Designing a nanobody against kistomin

The target is the snake venom metalloproteinase kistomin.

Target sequence: QQQESPQAKVYLVIVADKSMVDKHNGNIKKIEEQGHQMVNTMNECYRPMGIIIIMAGIECWTTNDFFEVKSSAKETLYSFAKWRVEDLSKRKPHNDAQFLTNKDFDGNTVGLAFVGGICNEKYCAGVVQDHTKVPLLMAITMGHEIGHNLGMEHDEANCKCKACVMAPEVNNNPTKKFSDCSRNYYQKFLKDRKPECLFKKP

Starting nanobody, numbered sequentially rather than by an antibody scheme: QLQLVESGGGLVQAGGSMRLSCAASGTILYYYMGWHRQAPGKQRELVAKIFDGGTDYDDSVKGRFTISRDNTKNTVYLQMNSLKVEDTAVYYCAAKDNIAGGERYWGQGTQVTVSS

Backbone model:
Amino acid sequence: QQQESPQAKVYLVIVADKSMVDKHNGNIKKIEEQGHQMVNTMNECYRPMGIIIIMAGIECWTTNDFFEVKSSAKETLYSFAKWRVEDLSKRKPHNDAQFLTNKDFDGNTVGLAFVGGICNEKYCAGVVQDHTKVPLLMAITMGHEIGHNLGMEHDEANCKCKACVMAPEVNNNPTKKFSDCSRNYYQKFLKDRKPECLFKKP
Amino acid sequence: QLQLVESGGGLVQAGGSMRLSCAASGTILYYYMGWHRQAPGKQRELVAKIFDGGTDYDDSVKGRFTISRDNTKNTVYLQMNSLKVEDTAVYYCAAKDNIAGGERYWGQGTQVTVSS
């Protein structure tokens, strides 16, 4: 009898900073709706990969940020990763965390993440700028950063997908799928790193 | 602007051992660290890399070379055993941010010469 391959599960916490709360005039319900919509759309991309994103929580910083949010995406990522280890990891079970901010990152950067960081206590994190009003593009942006956490690199010219999730630049007409390159990166990540937390309860 | 300084290279007879060190000017906690080498007339190639959670080696050095790191001293090591003449090269320490699109930093290199 054939056995189905186990489905990988990403238990995601989205953390929205004070700038996101201010953008919505304190109405955190709008941020929660955005988070759920993004997860639903990301799952359209991830399900064919044998991966499901499970919303483990949405945290909104209504009063103050827990660290200074800087225009440097790299500095913000490092601060978020440090805060996640020191605070969030002790109180909410998850295997990935994504920081959502209205801060305008330097240059053309709208997101940044550790590559292959999922199931690593220090590196299962990314940062995402709320850079567009187009809901599909926001979901693709966060899905892109989670893809990096899952070991995926950017698509190259030979990946035969111009606007897939792991495209190196934002595309105004994105495709809701991963390229064969992304599939290969992910399969190699599974083989090399054996990220068991994807196949166990948090 | 992480700066990397290699040491420990030199002349060694085939079958011998040598240990290379790479001292970093700052924390290496968030970096993939590695050793590359470049033999005369050849392209620079990865020898070994180390990241939080594991190591990876080129097939030609598996079982003979061991990479390790000391995060408190911001230092990476390459222990080279059972050296062969074909291991002769300039060895470079490399650091790469473990983030997408991260920059790679290189040391100046240290010469390793294996004589028969």

All structures and binding outcomes here are computed predictions, not measurements.

Design 1. What do the binder mutations D97Q, N98V and I99N do to affinity for the target? Result: They are predicted to reduce it. This CDR3 stretch loses a negative charge, and its hydrophobic side chain moves from position 99 to 98. Neither this variant nor the starting nanobody can be placed reliably on the target, so contacts cannot explain the drop. The starting nanobody remains the current lead.

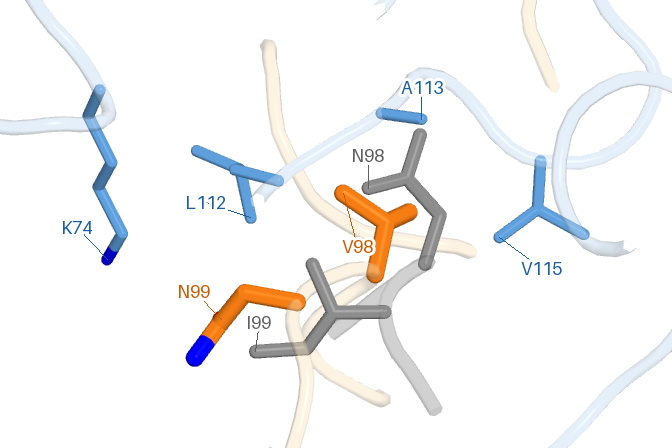
Binder mutations I99N and N98V near target K74, L112, A113 and V115, with the old binder overlaid on the new pose, old side chains gray, new ones orange and target residues blue. Throughout, dashed lines are the polar contacts of just the one model drawn; the text counts only contacts that most of the models share.

Design 2. Do Y30W, D97E and N98V reduce the binder's affinity? Result: No, predicted affinity increases greatly, and a well-defined binding mode appears. In CDR1, W30 rests against the target's helix residues Y78 and A81 and loop residues F114 and Y123, a largely aromatic patch suited to a broad indole ring. In CDR3, E97 forms a salt bridge with target K74, while V98 contacts target F114 and Y123 and makes a main-chain hydrogen bond with target V115. The mutations arrive together, so they share the credit, and all are carried forward.

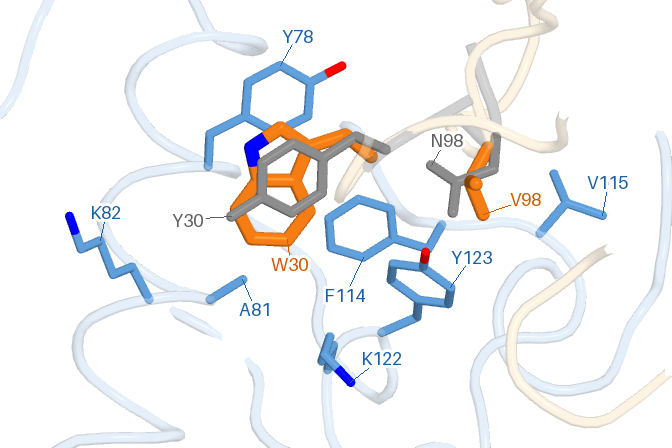
Binder mutations Y30W and N98V with target Y78, A81, F114, V115 and Y123.

Design 3. Which bin fits L29F, W30Y and V98P together: stronger binder, weaker binder or no change? Result: A much weaker binder is predicted. F29 keeps leucine's contacts, but the smaller Y30 no longer reaches target A81 or F114. P98 retains the backbone bond to target V115 yet loses target Y123. Binder Y32 also gives up its hydrogen bonds to target V115 and R193. Poorer coverage of the aromatic patch is a plausible cause, though no single mutation can be blamed.

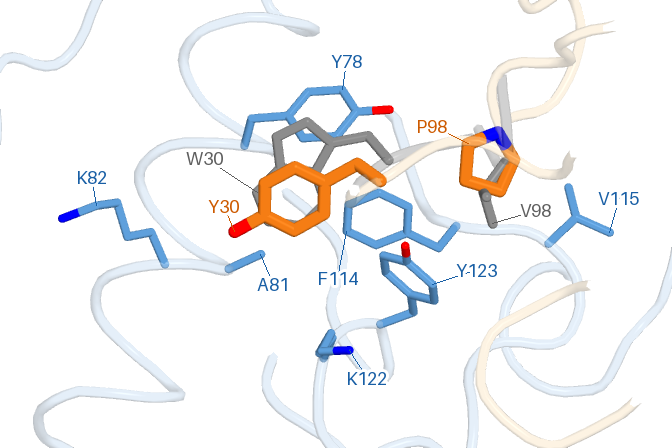
Binder mutations W30Y and V98P with target Y78, A81, F114, V115 and Y123.

Design 4. How would you characterise the binding outcome of D52Y with E97F? Result: Severely impaired binding is predicted. In the current lead, D52 of CDR2 pairs with target K122 and hydrogen-bonds to target N120, while E97 pairs with target K74. With aromatic rings replacing both acids, the binder has no reliable placement, possibly because neither lysine keeps its charged partner.

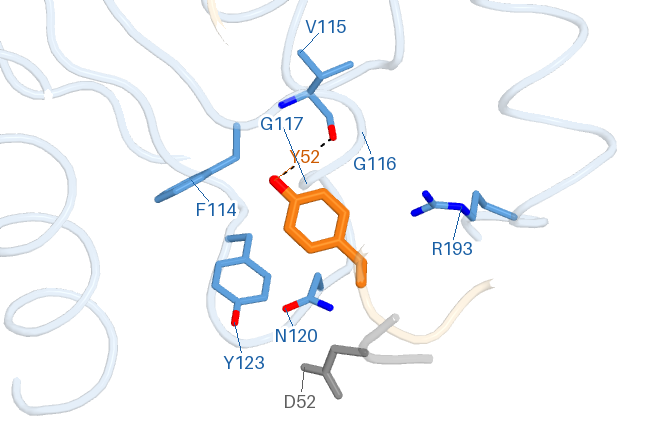
Binder mutation D52Y with target G116, G117, N120, Y123 and R193.

Design 5. Is binding preserved in the L29I variant? Result: It is predicted to be preserved and improved. This CDR1 residue keeps its backbone hydrogen bond to target Y123 but stops leaning on target K122, and binder Y32 loses its hydrogen bond to target R193. These losses do not explain a gain, although a beta-branched side chain might help shape the loop beside W30. L29I joins the current lead.

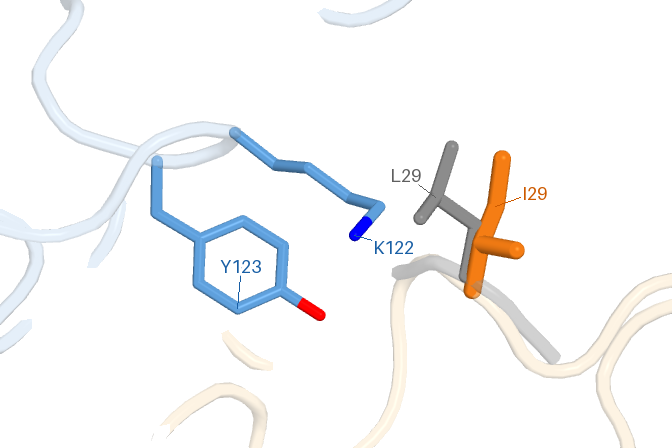
Binder mutation L29I beside target K122 and Y123.

Design 6. What do Y32E and G54H do to affinity? Result: They leave predicted affinity about where it was. In CDR1, Y32's hydrogen bond to the backbone of target V115 gives way to a glancing contact between E32 and target R193. In CDR2, where glycine made no lasting contact, H54 lies against R193 and hydrogen-bonds to the backbone of target D192. Gains and losses may cancel, and the current lead stays.

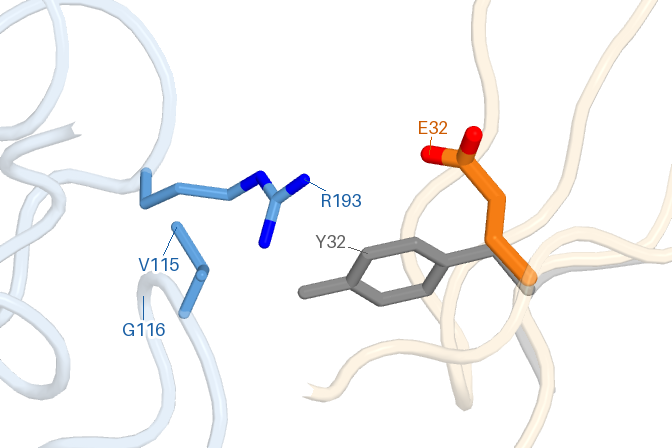
Binder mutation Y32E with target V115, G116 and R193.

Design 7. Do G53T and G54H reduce affinity? Result: No, predicted affinity seems steady. Neither CDR2 position engages the target consistently, before or after. Elsewhere, binder Y32 regains its bond to target R193, and target Y123 gains contact with binder F51 while losing V98. The added side chains appear to be merely tolerated, and the pair is not adopted.

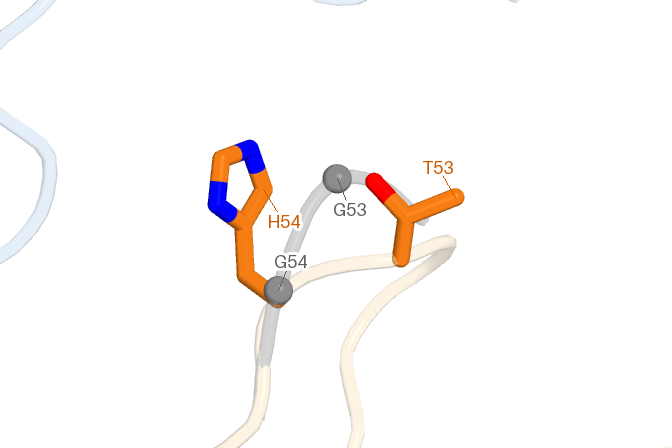
Binder mutations G53T and G54H, with no target residue near enough to draw.

Design 8. Does W30Y alone give a stronger binder, a weaker binder or no change? Result: A much weaker binder is predicted. Tyrosine still touches target Y78, A81, F114 and Y123, and even adds a hydrogen bond to the Y78 backbone. However, binder Y32, F51 and I99 lose contacts with target V115, R193 and L112, respectively. The larger indole probably fills this patch better and helps seat the surrounding loops, which an extra polar bond cannot make up for.

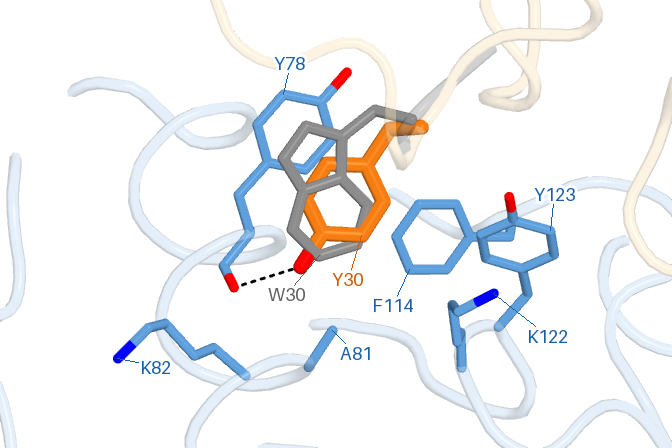
Binder mutation W30Y among target Y78, A81, K82, F114 and Y123.

Design 9. What is the binding outcome of E97Q? Result: Modelled binding is greatly impaired. Glutamine is about the size of glutamate but uncharged, and the salt bridge to target K74 dwindles to faint contact with K74 and Y78 on the target helix. Since shape barely changes, the comparison suggests that the negative charge is what matters here.

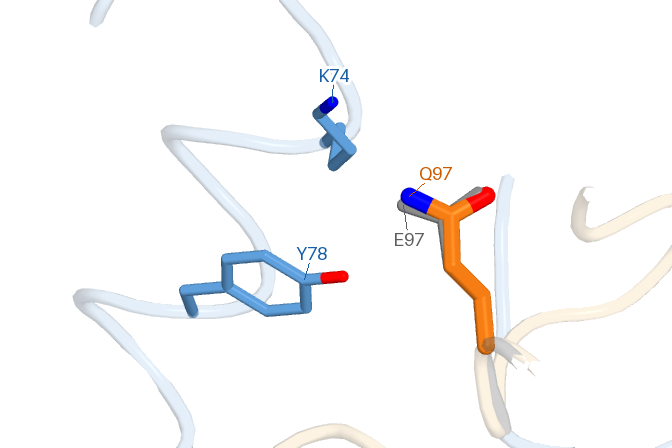
Binder mutation E97Q beside target K74 and Y78.

Design 10. Is binding preserved with I99W? Result: No, it is predicted to fall sharply. I99 in CDR3 nestles among target K74, Y78, L112 and F114, where a helix meets a strand and loop. With tryptophan there, the complex has no dependable arrangement. The likely reading is that this space accepts a compact aliphatic group but cannot hold a bulky, rigid ring system.

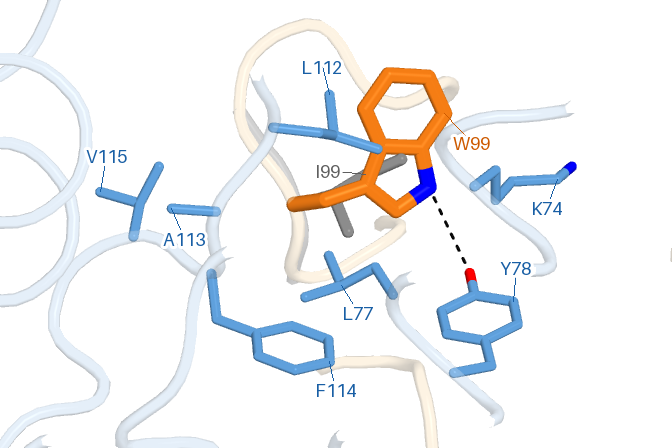
Binder mutation I99W with target K74, L77, Y78, L112 and F114.

Design 11. What does D52W do to affinity? Result: It reduces predicted affinity greatly. Tryptophan spreads over target G116, G117, N120, Y123 and R193, but forfeits aspartate's hydrogen bonds to N120 and its salt bridge with target K122. In CDR3, V98 and I99 also slip away from target Y123 and Y78, respectively. Broad surface contact seems a poor substitute for matched polar chemistry, a reading that also fits design 4.

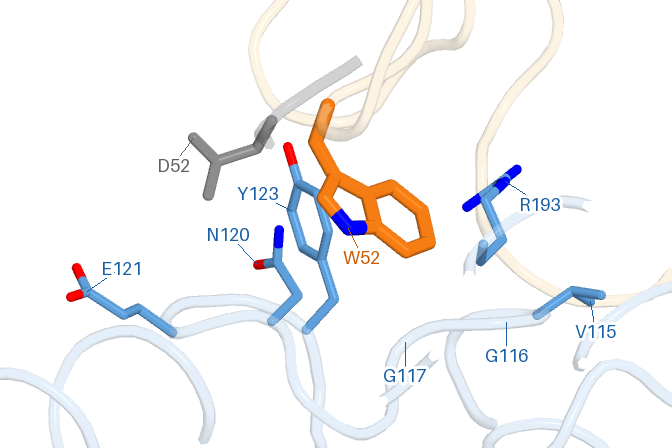
Binder mutation D52W with target G116, G117, N120, Y123 and R193.

Design 12. Does Y32E alone reduce affinity? Result: No, computed affinity seems steady. As in design 6, the hydrogen bond to the backbone of target V115 disappears, and E32 only grazes target R193. Here binder D56 picks up a salt bridge with that arginine, which may offset the loss. The current lead is unchanged.

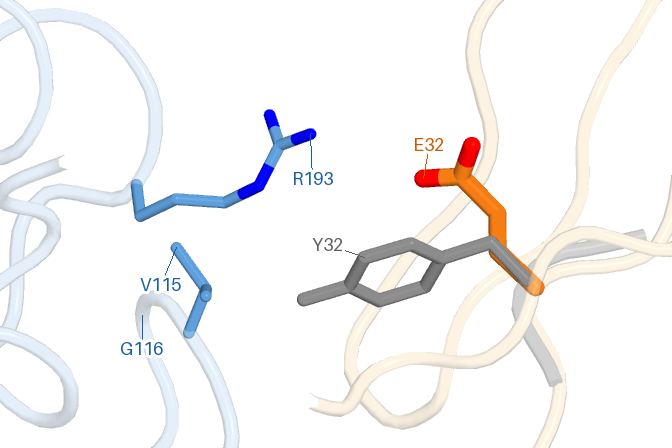
Binder mutation Y32E near target V115, G116 and R193.

Design 13. Where do G54H and E103D together belong: stronger binder, weaker binder or no change? Result: A slightly weaker binder is predicted. Neither position 54 in CDR2 nor position 103 in CDR3 holds on to the target with its old or new side chain. Target Y123 trades binder V98 for F51, but it did so in design 7 without penalty, so the contacts leave this small decline unexplained.

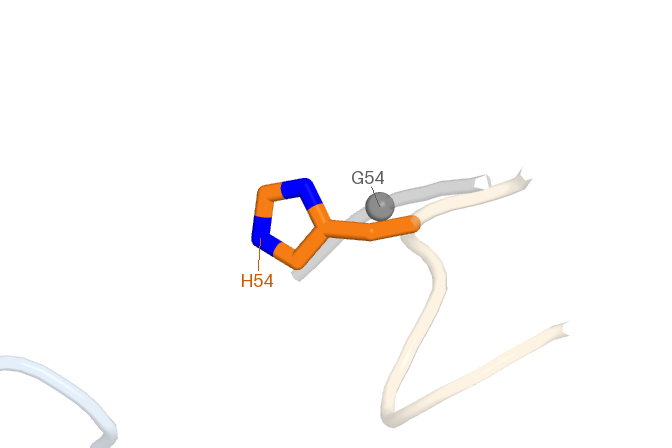
Binder mutation G54H, with no target residue close enough to show.

Design 14. How would you characterise the outcome of Y32E with G53T? Result: Improved binding is predicted. E32 gives up tyrosine's bond to target V115 and now forms a salt bridge with target R193, while binder F51 gains contact with target Y123. T53 itself stays clear of the target. Y32E alone was neutral, as was G53T alongside G54H, so the benefit seems to need the combination. Perhaps replacing glycine restrains CDR2 in a shape that helps E32 meet the arginine. Both mutations enter the current lead.

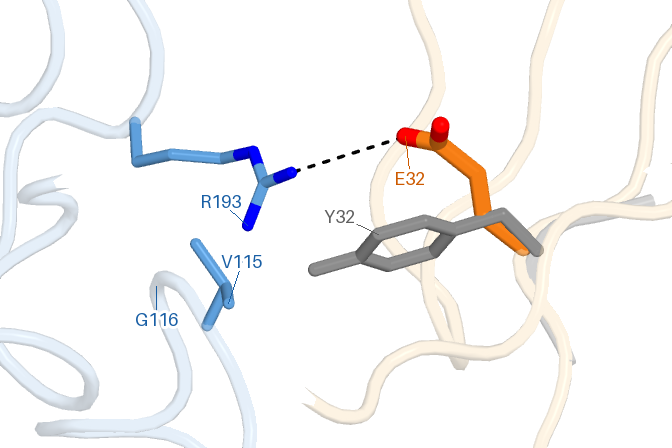
Binder mutation Y32E alongside target V115, G116 and R193.

Design 15. Is binding preserved with W30N and F51I? Result: No, predicted binding is greatly reduced. N30 touches target Y78 and hydrogen-bonds to target Y123, but abandons the patch's A81 and F114. In CDR2, F51 lay against target N120, Y123 and R193, whereas I51 only brushes the latter two. Neighboring binder D52 also loosens its hold on N120. Removing both aromatic rings probably leaves too little close packing, though their separate costs are unknown.

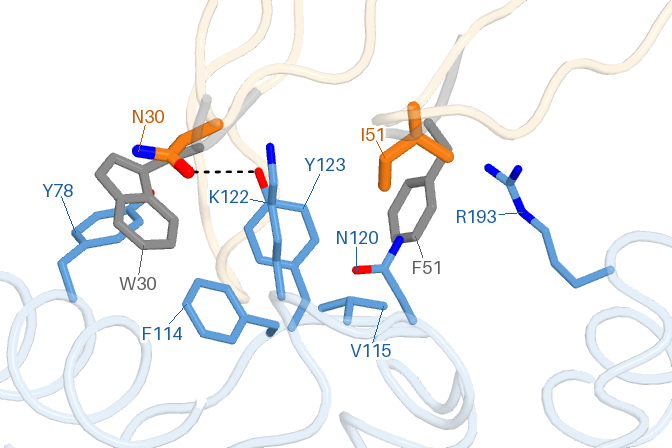
Binder mutations W30N and F51I with target Y78, F114, N120, Y123 and R193.

Design 16. What does G54H alone do to the current lead's affinity? Result: It raises predicted affinity. Where glycine offered no stable contact, histidine hydrogen-bonds to the backbone of target D192 and rests against target R193, making use of a ring that is both flat and polar. H54 missed the target in designs 7 and 13, which had Y32, and made these contacts without net gain in design 6, which had E32 but lacked T53. Its value thus appears to depend on its neighbors. G54H is carried forward.

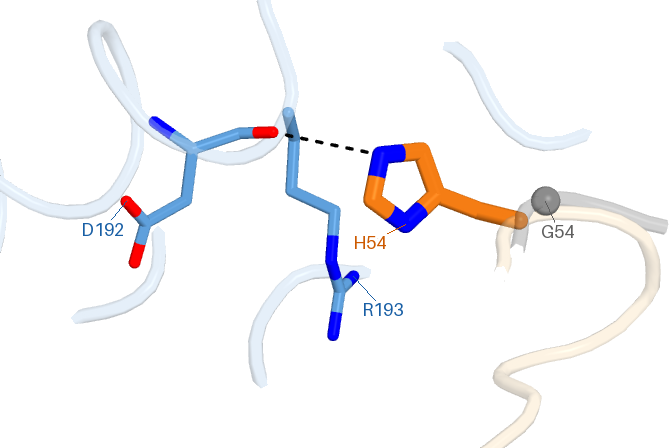
Binder mutation G54H beside target D192 and R193.

Design 17. Do W30Y, D56N and A100P reduce affinity? Result: Yes, predicted affinity decreases. Y30 bonds to the backbone of target Y78 but loses A81 and K82 on that helix. In CDR3, A100 made a main-chain hydrogen bond with the target strand at A113. Proline, which has no amide hydrogen, loses this bond, although it touches target V115 and H148. Position 56 has no persistent contact either way. Design 8 makes W30Y a suspect, but the mutations are not separated here.

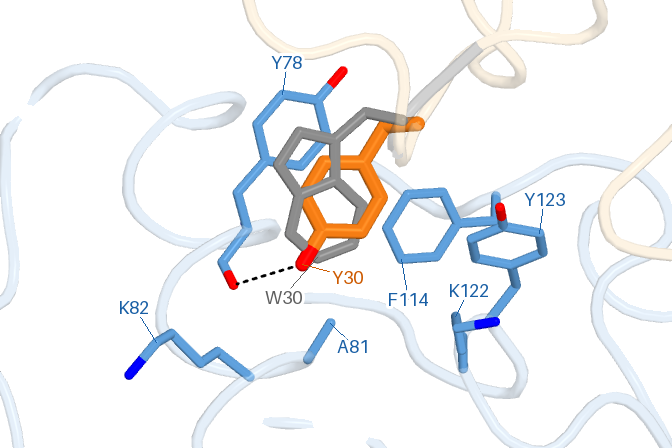
Binder mutation W30Y with target Y78, A81, K82, F114 and Y123.

Design 18. Do W30Y, F51L and E97A make a stronger binder, a weaker binder or no change? Result: A much weaker binder is predicted. Y30 loses target K82, and L51 keeps target Y123 but loses target G116 and R193. A97 cannot pair with target K74, and the salt bridge from binder E32 to R193 also goes. Binder E103 takes over the pairing with K74, apparently without compensating. The drop agrees with the isolated changes in designs 8 and 9.

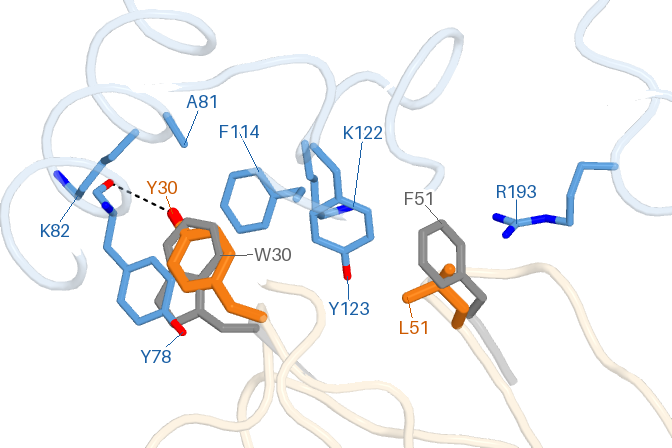
Binder mutations W30Y and F51L with target Y78, A81, K82, F114, Y123 and R193.

The best overall is design 16, which carries L29I, Y30W, Y32E, G53T, G54H, D97E and N98V. It has a confidently modelled interface and is predicted to bind far better than the starting nanobody.

Final sequence: QLQLVESGGGLVQAGGSMRLSCAASGTIIWYEMGWHRQAPGKQRELVAKIFDTHTDYDDSVKGRFTISRDNTKNTVYLQMNSLKVEDTAVYYCAAKEVIAGGERYWGQGTQVTVSS

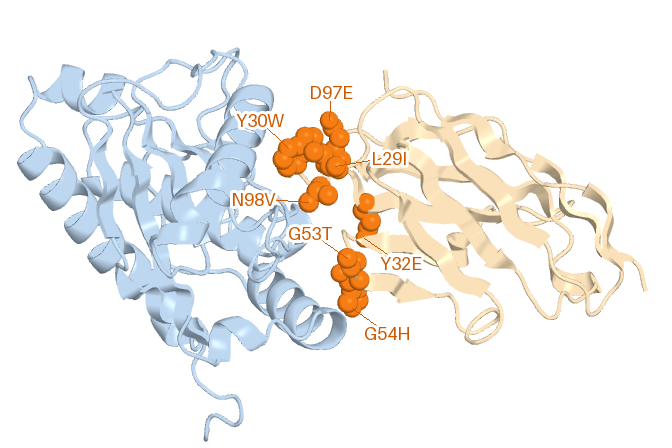
The whole final complex, with the target pale blue, the binder pale orange and side chains that differ from the start as orange spheres.

Against kistomin, the predictions favor a hydrophobic center flanked by acidic side chains. At the center, binder position 30 does best with tryptophan, covering target Y78, A81, K82, F114 and Y123. Compact aliphatic residues at binder positions 98 and 99 extend this packing, and binder F51 lies against target G116, Y123 and R193, although it was never varied alone. The backbones of binder V98 and A100 hydrogen-bond to those of target V115 and A113.

Around that center, the predictions favor binder E97 opposite target K74, binder D52 opposite target K122 and N120, and binder E32 opposite target R193. E32 helps when accompanied by T53, and in that setting histidine at 54 adds a hold on target D192 and R193. Isoleucine is preferred to leucine at binder position 29, for reasons the contacts do not reveal.

The predictions argue against shrinking binder W30, even to tyrosine, neutralizing E97, or putting bulky aromatics at positions 52 and 99. Prolines at 98 and 100 appear only alongside W30Y, so their own cost is uncertain. A mutation predicted to be neutral may still be worth revisiting once its neighbors have changed.